# Mutating a minibinder against a PemK/MazF family toxin

The target was a type II toxin-antitoxin system PemK/MazF family toxin from Fodinicola.

Target sequence: MARHRSGPAVPETSVLLRGEVWRVVVLNQVERLVVVVGHQQLTAAREDALVADFDQAPVPRTSLLEVPVDDPVAGVVRAMTVAPLRKRWFAERIGRMDDDTMEQVDIALRAALDL

Starting minibinder: QYRRLTFRALKNIVEEFGNGEFDSADAEELRRLAPEFVFEKGGEGDGTVSADDLRELIREVRRMLKEEPSDALRRLLEVLEEFLAAVQ

The predicted pose of the binder on its target:
């Protein structure tokens, strides 16, 4: 069984799953990492996704609203940074957080929003 | 983030999106980038954005609008004028 796929160098942003870490390039000038945190049905239906910043810098301290992550890449999710981001800026999928890590992100998001 | 955005990045945004689509959501994304720029009054550095830089870019965008009206350029102009007001 052979599957040949000849694709352009266009990123695959038609499906964004909750918990995925992406490299984004906002307005083609600002590169950063984000994690998708929005409801998947809303994400699928809209031209933007709700994301939180994923910080890879060596951070000297972590708060209750910041979730350390090892997988798919080392970093910190900053729950207080939730914002919409247009799908057109999503460039490269890095990977997806496991369920346990996303549960911690969910707790931080609820805390940030008083829910 | 420690990476600072330069006047060159701002010029690139105007050049790329002024000739294409730049809707209100894009304008809001540019506004959210304001903290990533280093705005300096009267400074002319290799990465800073001075009031004079903004005035120059605003003049260029206004010239482009006179030659070819565009909703993208109008939205860009609005954001640039907000940045200038914040620097002054």
């Amino acid at each position: 069984m052979a599957r040949h796929r000849s694709g352009p160098a266009v990123p695959e942003t038609s499906v964004l799953l909750r918990g995925e870490v992406w490299r984004v390039v906002v307005l083609n000038q600002v590169e950063r990492l984000v994690v998708v945190v929005g409801h998947q049905q809303l994400t699928a239906a809209r031209e933007d996704a709700l994301v939180a910043d994923f910080d890879q810098a060596p951070v000297p301290r972590t708060s209750l609203l910041e979730v350390p992550v090892d997988d798919p890449v080392a970093g910190v999710v900053r729950a207080m940074t939730v914002a919409p981001l247009r799908k057109r800026w999503f460039a490269e999928r890095i990977g997806r957080m496991d369920d346990d890590t996303m549960e911690q992100v969910d707790i931080a998001l609820r805390a940030a929003l008083d829910l | 983030q420690y990476r600072r955005l330069t006047f060159r990045a701002l010029k690139n945004i105007v050049e790329e999106f002024g000739n294409g689509e730049f809707d209100s959501a894009d304008a809001e994304e540019l506004r959210r980038l304001a903290p990533e720029f280093v705005f300096e009054k009267g400074g002319e550095g290799d990465g800073t954005v001075s009031a004079d830089d903004l005035r120059e870019l605003i003049r260029e965008v206004r010239r482009m609008l006179k030659e070819e009206p565009s909703d993208a350029l109008r939205r860009l102009l609005e954001v640039l004028e907000e940045f200038l007001a914040a620097v002054q």

All structures and binding outcomes here were computed from models of the binder and target together, not measured.

Mutant 1. With p.Leu5Phe + p.Glu29Leu, predicted binding was greatly reduced. In the starting design, binder Leu5 lay in a loop against target Val30, while Glu29, in helix 2, hydrogen-bonded to the target's Arg86 backbone and Trp89. Leucine cannot make such bonds, and phenylalanine needs more room than leucine. The mutant had no reliable pose, so neither explanation could be checked, and the starting design remained the incumbent.

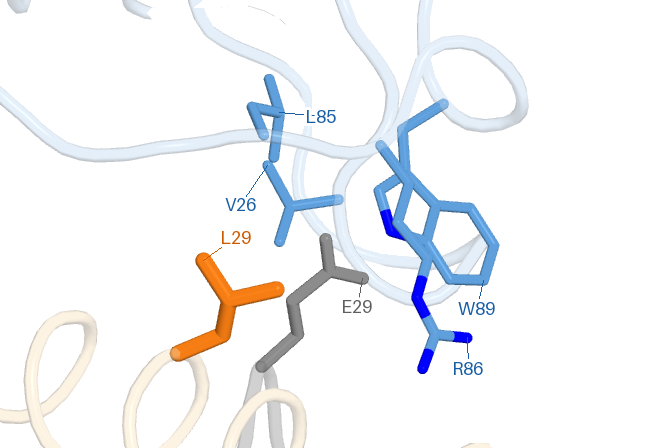
The p.Glu29Leu site with target Val26, Leu85, Arg86 and Trp89, showing the old side chain in gray, the new one in orange and target residues in blue. Throughout, dashed lines are the polar contacts of just the one model drawn; the discussion ignores those that don't recur across predictions.

Mutant 2. Predicted binding was improved by p.Glu29Asp, which became the incumbent. The shorter acid kept the hydrogen bond to target Trp89, packed against Leu27, and traded the bond to the Arg86 backbone for a salt bridge with its side chain. Binder Asp23 lost its own bridge to that arginine, while binder Arg3 and Ala25 gained hydrogen bonds to the target. Aspartate's shorter reach probably suited the space beside target Arg86 and Trp89.

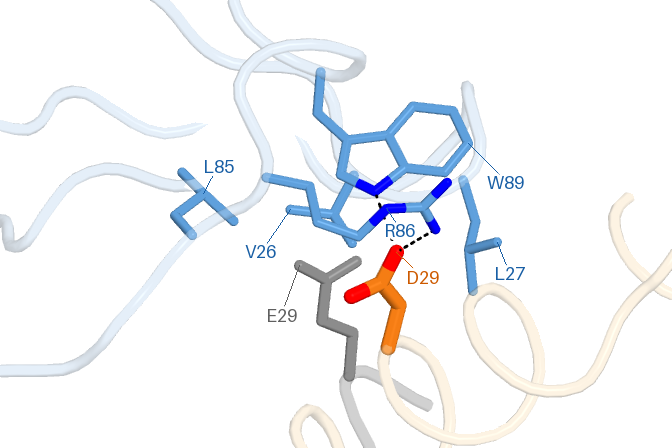
The p.Glu29Asp site with target Val26, Leu27, Leu85, Arg86 and Trp89.

Mutant 3. The mutation p.Asp29Ser greatly reduced predicted binding. Serine only grazed target Val26, leaving the former partners Leu27, Arg86 and Trp89 unengaged. Binder Asp23 resumed its salt bridge with target Arg86, but this evidently did not replace a well-placed carboxylate at position 29.

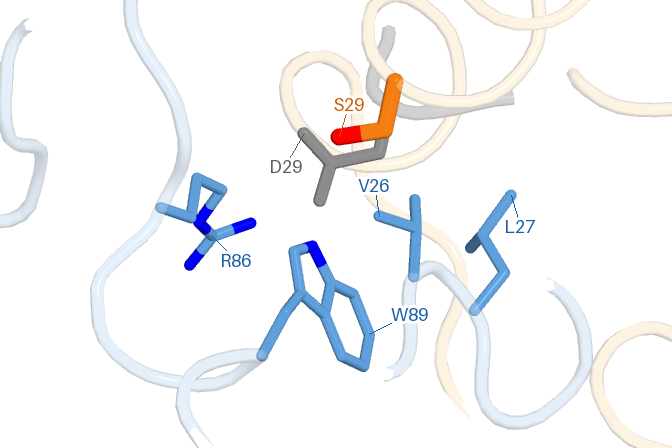
The p.Asp29Ser site with target Val26, Leu27, Arg86 and Trp89.

Mutant 4. With p.Leu30Met, predicted binding was essentially unchanged, and the incumbent stayed. Both hydrophobic side chains packed from helix 2 onto target Leu27. Binder Phe17 lost touch with that leucine as Phe22 gained it, suggesting that this nonpolar cluster could accommodate a modest change of shape.

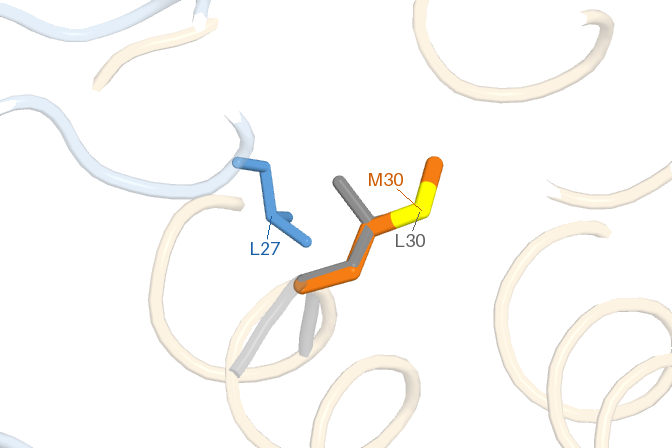
The p.Leu30Met site with target Leu27.

Mutant 5. Predicted binding was greatly reduced by p.Ile13Arg. Binder Ile13, in helix 1, had rested against target Leu27 and Gln29, and the mutant could not be placed with confidence. A long, charged side chain was probably a poor occupant for a position covering a target leucine.

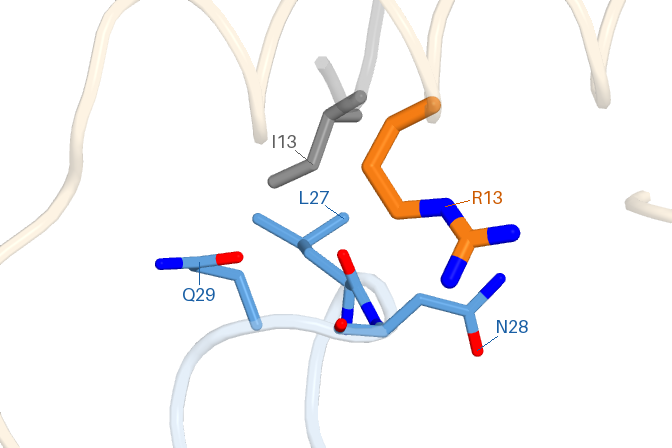
The p.Ile13Arg site with target Leu27, Asn28 and Gln29.

Mutant 6. Introducing p.Asp29Trp reduced predicted binding. The binder shifted, and its new tryptophan packed on target Val26, Val51, Ala83 and Leu85 and hydrogen-bonded to the Pro84 backbone. The aspartate's bonds to target Arg86 and Trp89 disappeared, as did the salt bridge from binder Asp26 to target Arg88. Although binder Glu21 and Asp23 paired with target Arg86, the new arrangement apparently did not repay those losses.

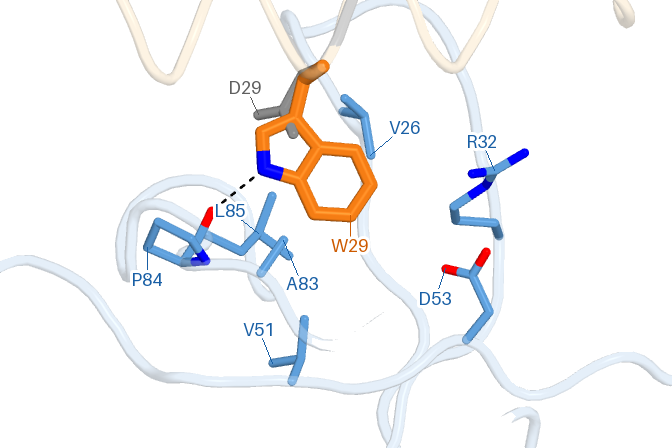
The p.Asp29Trp site with target Val26, Arg32, Val51, Asp53, Ala83, Pro84 and Leu85, with the old binder laid onto the new pose.

Mutant 7. The pair p.Ser24Glu + p.Asp29Glu greatly reduced predicted binding. Binder position 24, in helix 2, had no stable target contact in either form. Glu29 packed on target Val26 instead of bonding to Arg86 and Trp89, and binder Arg3 lost its hydrogen bond to the backbone of target Glu31. The contacts pointed toward position 29, but this mutant could not separate the two mutations.

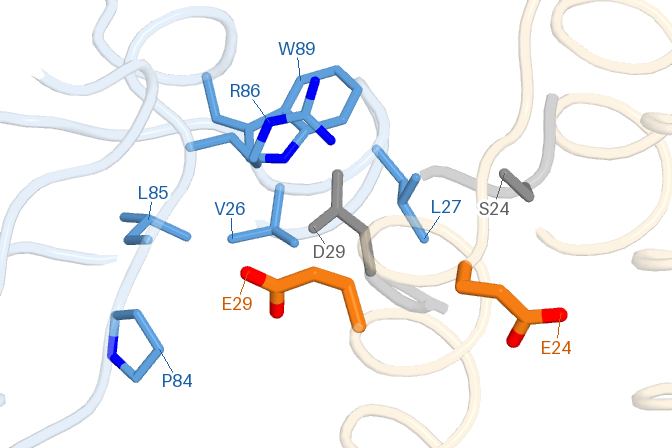
The p.Ser24Glu + p.Asp29Glu sites with target Val26, Leu27, Pro84, Leu85, Arg86 and Trp89.

Mutant 8. Predicted binding was improved with p.Lys41Met, and this mutation joined Asp29 in the incumbent. Neither residue at this helix 2 position made steady contact with the target. An unfavorable approach between binder Glu36 and target Asp53 disappeared, but so did the hydrogen bond from binder Ala25 to target Arg86. Relief of charge repulsion may have helped, though the contacts did not clearly explain the gain.

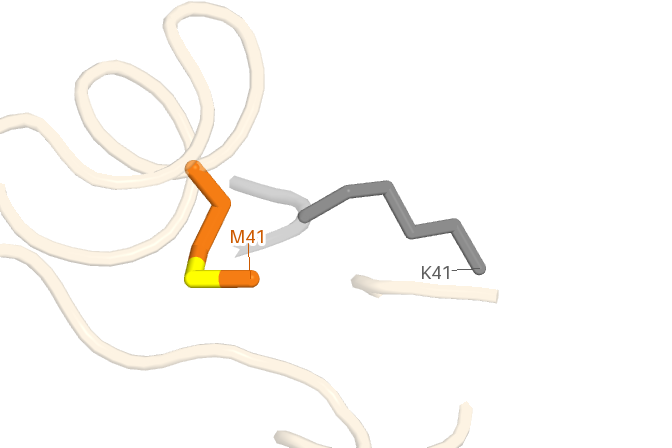
The p.Lys41Met site, with the old binder laid onto the new pose and no target residue near enough to draw.

Mutant 9. The combination p.Glu44Gly + p.Met64Lys left predicted binding about the same and was not kept. Binder positions 44, in a loop, and 64, in helix 3, had no lasting target contact before or after, which probably explains the tolerance.

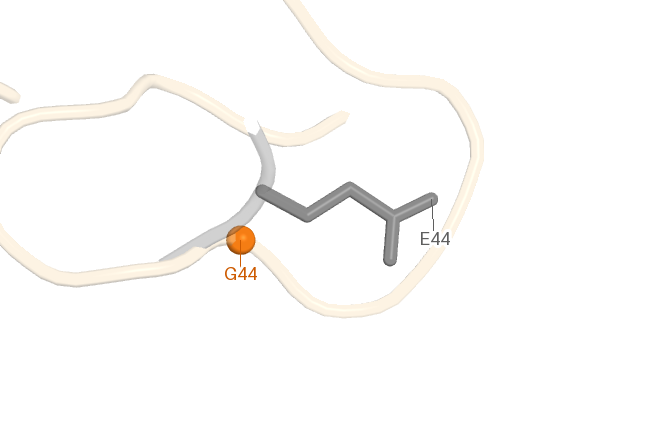
The p.Glu44Gly site, with no target residue near enough to draw.

Mutant 10. With p.Phe17Leu + p.Glu21Leu, predicted binding was greatly reduced. Binder Phe17 had packed from helix 1 onto target Leu27 and Trp89, whereas Glu21, in a loop, only brushed target His4. No dependable pose emerged. Losing the broad aromatic ring was a plausible cause, but an effect of the new loop leucine could not be excluded.

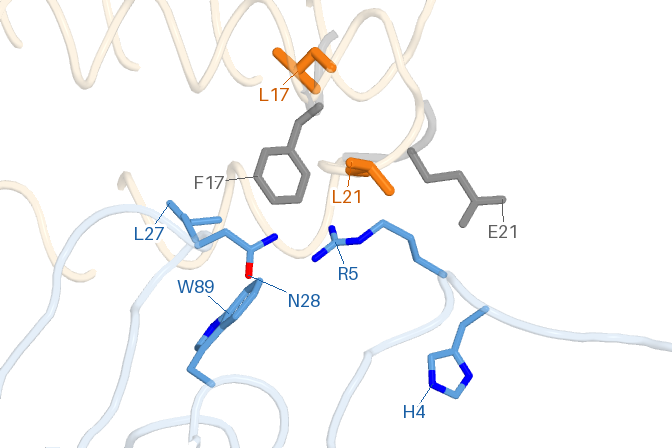
The p.Phe17Leu + p.Glu21Leu sites with target His4, Arg5, Leu27, Asn28 and Trp89, with the mutant laid onto the earlier design's pose.

Mutant 11. On its own, p.Asp29Glu reduced predicted binding. Glutamate hydrogen-bonded to the target's Arg86 backbone and Trp89, as in the starting design, and the Arg86 salt bridge passed back to binder Asp23. Since the charge was the same, side-chain length appeared to matter at position 29.

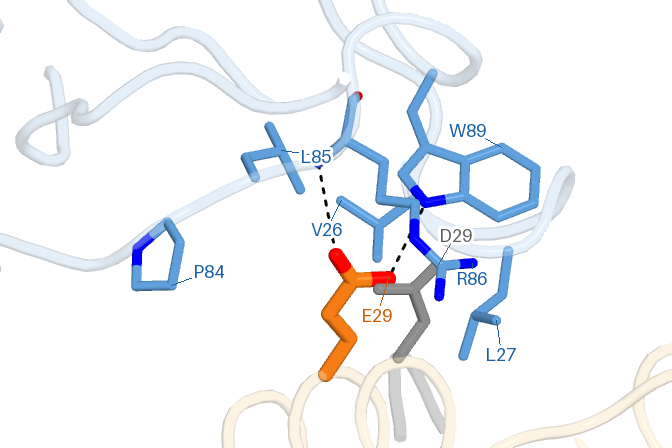
The p.Asp29Glu site with target Val26, Leu27, Pro84, Leu85, Arg86 and Trp89.

Mutant 12. Predicted binding was reduced by p.Arg3Lys + p.Ala9Asp. Binder Arg3, in the N-terminal loop, had packed on target Glu31 and hydrogen-bonded to its backbone; lysine kept the charge but made no stable contact. Position 9, in helix 1, merely skimmed target Gln29 in both forms, and binder Phe17 lost target Leu27 and Trp89. Arginine's broader hydrogen-bonding group may have mattered, although neither mutation was tested alone.

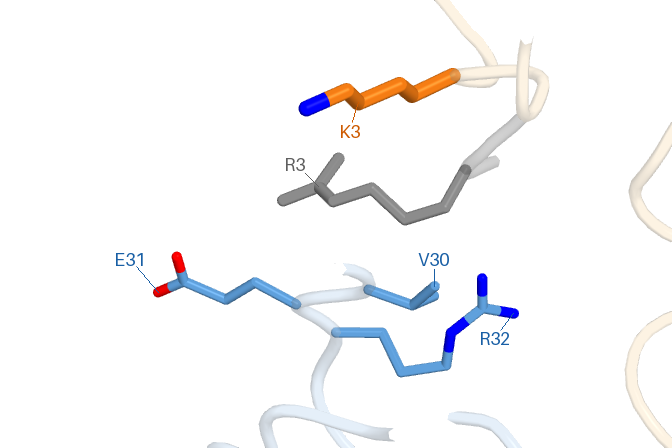
The p.Arg3Lys site with target Val30, Glu31 and Arg32.

Mutant 13. With p.Gln1Ser + p.Phe39Ala, predicted binding was improved, and both mutations entered the incumbent. Binder Gln1 had packed on target Ala57, whereas serine made only glancing contacts around target Arg23 and Glu31. Position 39, in helix 2, had no steady target contact either way. Binder Arg3 gained a hydrogen bond to the backbone of target Gln29 and a backbone-to-backbone bond with Glu31, while binder Asp29 lost its packing on target Leu27. The N-terminus may have settled better along the target's strand, but the credit could not be assigned to either mutation.

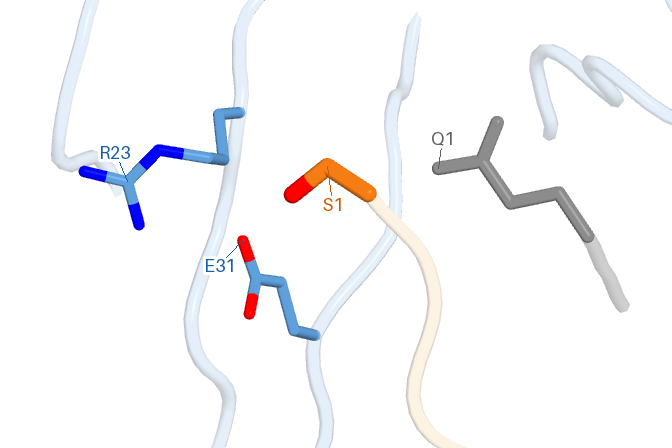
The p.Gln1Ser site with target Arg23 and Glu31, with the old binder laid onto the new pose.

Mutant 14. The pair p.Glu16Gly + p.Ala34Leu reduced predicted binding. Binder Glu16 had packed against target Asn28 and hydrogen-bonded to it, and glycine did neither. Position 34, in helix 2, made no stable target contact in either form. Binder Glu21 picked up a bond to target Asn28, but Phe17 lost its packing on the target. Glycine may also have loosened helix 1, though its effect was not isolated.

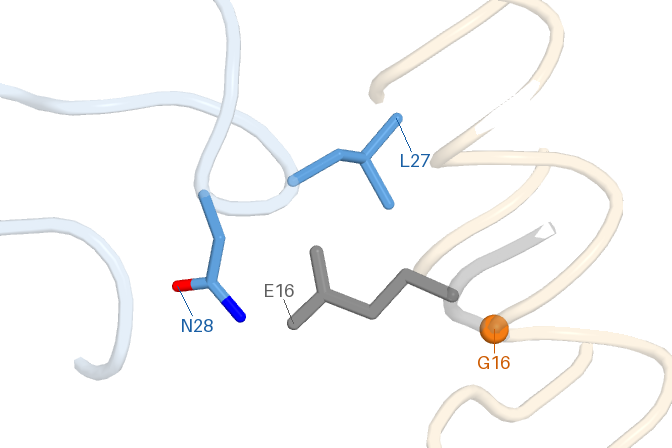
The p.Glu16Gly site with target Leu27 and Asn28.

Mutant 15. Predicted binding was reduced with p.Tyr2Asp. Binder Tyr2 had lain against target Arg32, while aspartate only brushed target Val30 and Glu31. The neighboring binder Arg3 lost its bond to the backbone of target Gln29. An aromatic ring seemed to hold this loop better than a small acid, even with a target arginine nearby.

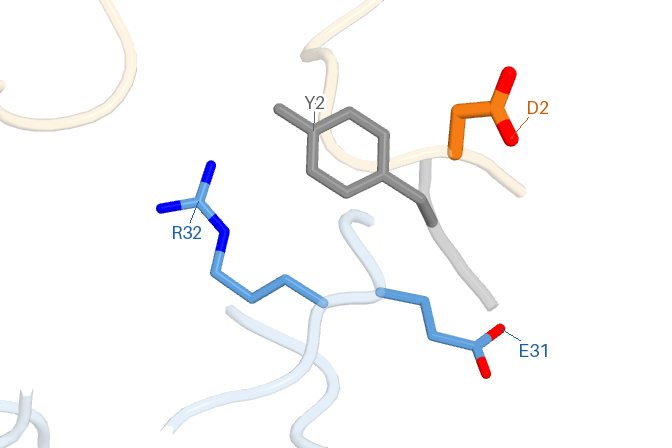
The p.Tyr2Asp site with target Glu31 and Arg32.

Mutant 16. The mutation p.Ala27Val reduced predicted binding. Neither residue steadily touched the target, yet binder Glu16 lost target Asn28 and binder Phe17 lost target Leu27, despite some new packing on target Trp89. Valine is branched and less suited to helices than alanine, so it may have disturbed how helix 2 sat against helix 1.

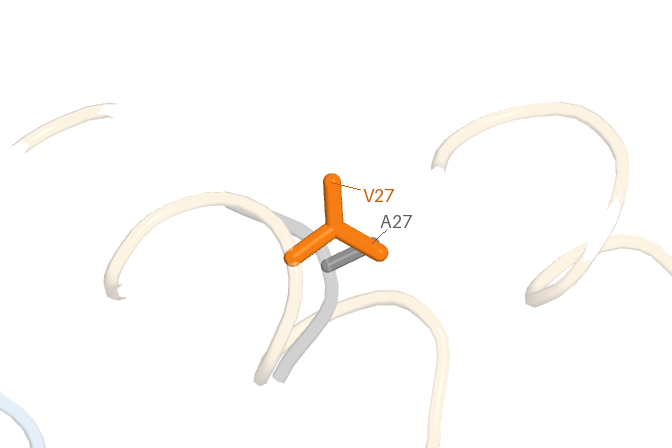
The p.Ala27Val site, with no target residue near enough to draw.

Mutant 17. With p.Gly18Leu, predicted binding was greatly reduced. Binder Gly18, in helix 1, had made no stable target contact. Leucine reached target Leu27, but the pose shifted and binder Arg3 lost its hold on target Gln29 and Glu31. The original arrangement probably had no room for this side chain.

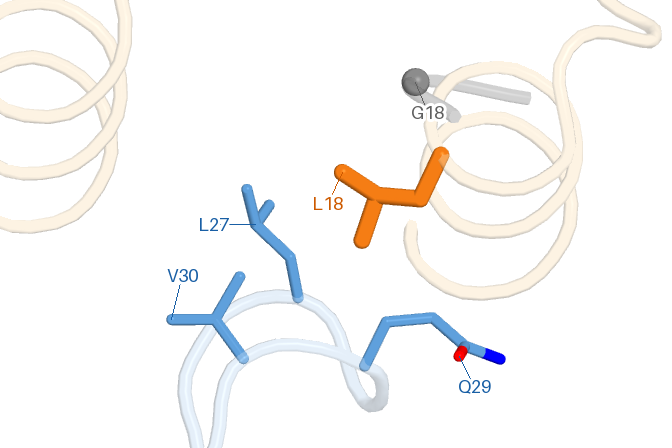
The p.Gly18Leu site with target Leu27, Gln29 and Val30, with the old binder laid onto the new pose.

Mutant 18. Predicted binding was reduced by p.Val38Lys + p.Arg75Ser. These binder positions, in helices 2 and 4, had no lasting target contact before or after. Binder Glu16 and Phe17 stopped packing on target Asn28 and Leu27, respectively, which suggested an indirect effect, but the contacts did not reveal its source.

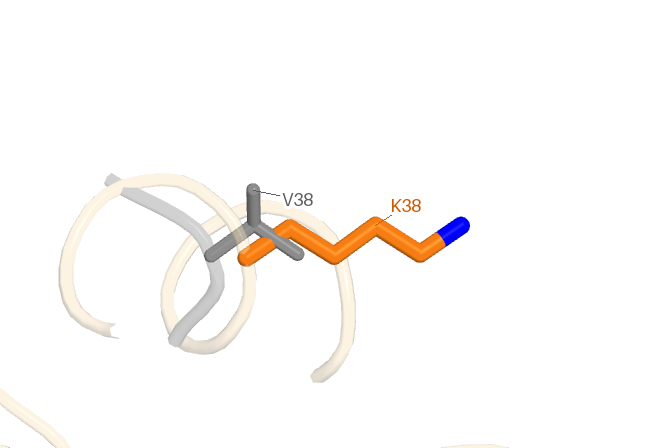
The p.Val38Lys site, with no target residue near enough to draw.

Mutant 19. Making p.Asp26Asn greatly reduced predicted binding. Binder Asp26, in helix 2, had formed salt bridges with target Arg86 and Arg88. Asparagine, similar in size but neutral, packed on target Leu27 instead, and binder Glu16 also lost target Asn28. The negative charge was most likely what this position required.

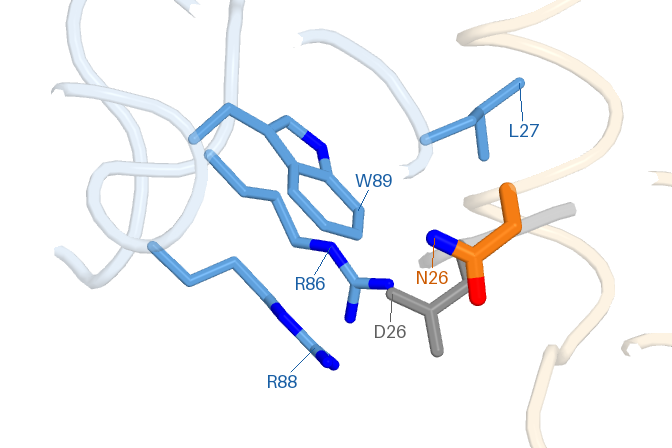
The p.Asp26Asn site with target Leu27, Arg86, Arg88 and Trp89.

The best design was mutant 13, carrying p.Gln1Ser + p.Glu29Asp + p.Phe39Ala + p.Lys41Met. Its predicted binding was greatly improved over the start, and its interface was modeled with confidence.

Final sequence: SYRRLTFRALKNIVEEFGNGEFDSADAEDLRRLAPEFVAEMGGEGDGTVSADDLRELIREVRRMLKEEPSDALRRLLEVLEEFLAAVQ

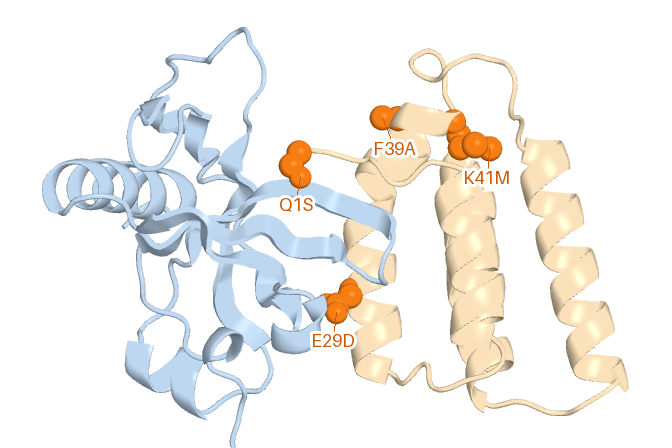
The whole final complex, with the target in pale blue, the binder in pale orange and side chains that differ from the start as orange spheres.

Against this target, the predictions favored acids facing Arg86, Arg88 and Trp89. Binder position 26 needed its negative charge, and position 29 did better with aspartate than with glutamate, serine or tryptophan. In the final model, Asp26 supplied the salt bridges to the target arginines and Asp29 hydrogen-bonded to target Trp89.

Beside these acids, the predictions favored nonpolar cover for target Leu27 from binder Ile13, Phe17 and either leucine or methionine at position 30, with binder Leu5 and Leu33 resting on target Val30. Polar binder residues Asn12 and Glu16 bonded to target Gln29 and Asn28. At the N-terminus, the favored arrangement had binder Tyr2 against target Arg32 and binder Arg3 bonded along the target's strand.

The changes to avoid, by these predictions, were a charge at binder position 13, a neutral residue at 26, loss of the ring at 2, and added bulk at 18 or 27. New hydrophobic contacts did not pay when they displaced the pose, and positions without target contacts could still move predicted binding in either direction.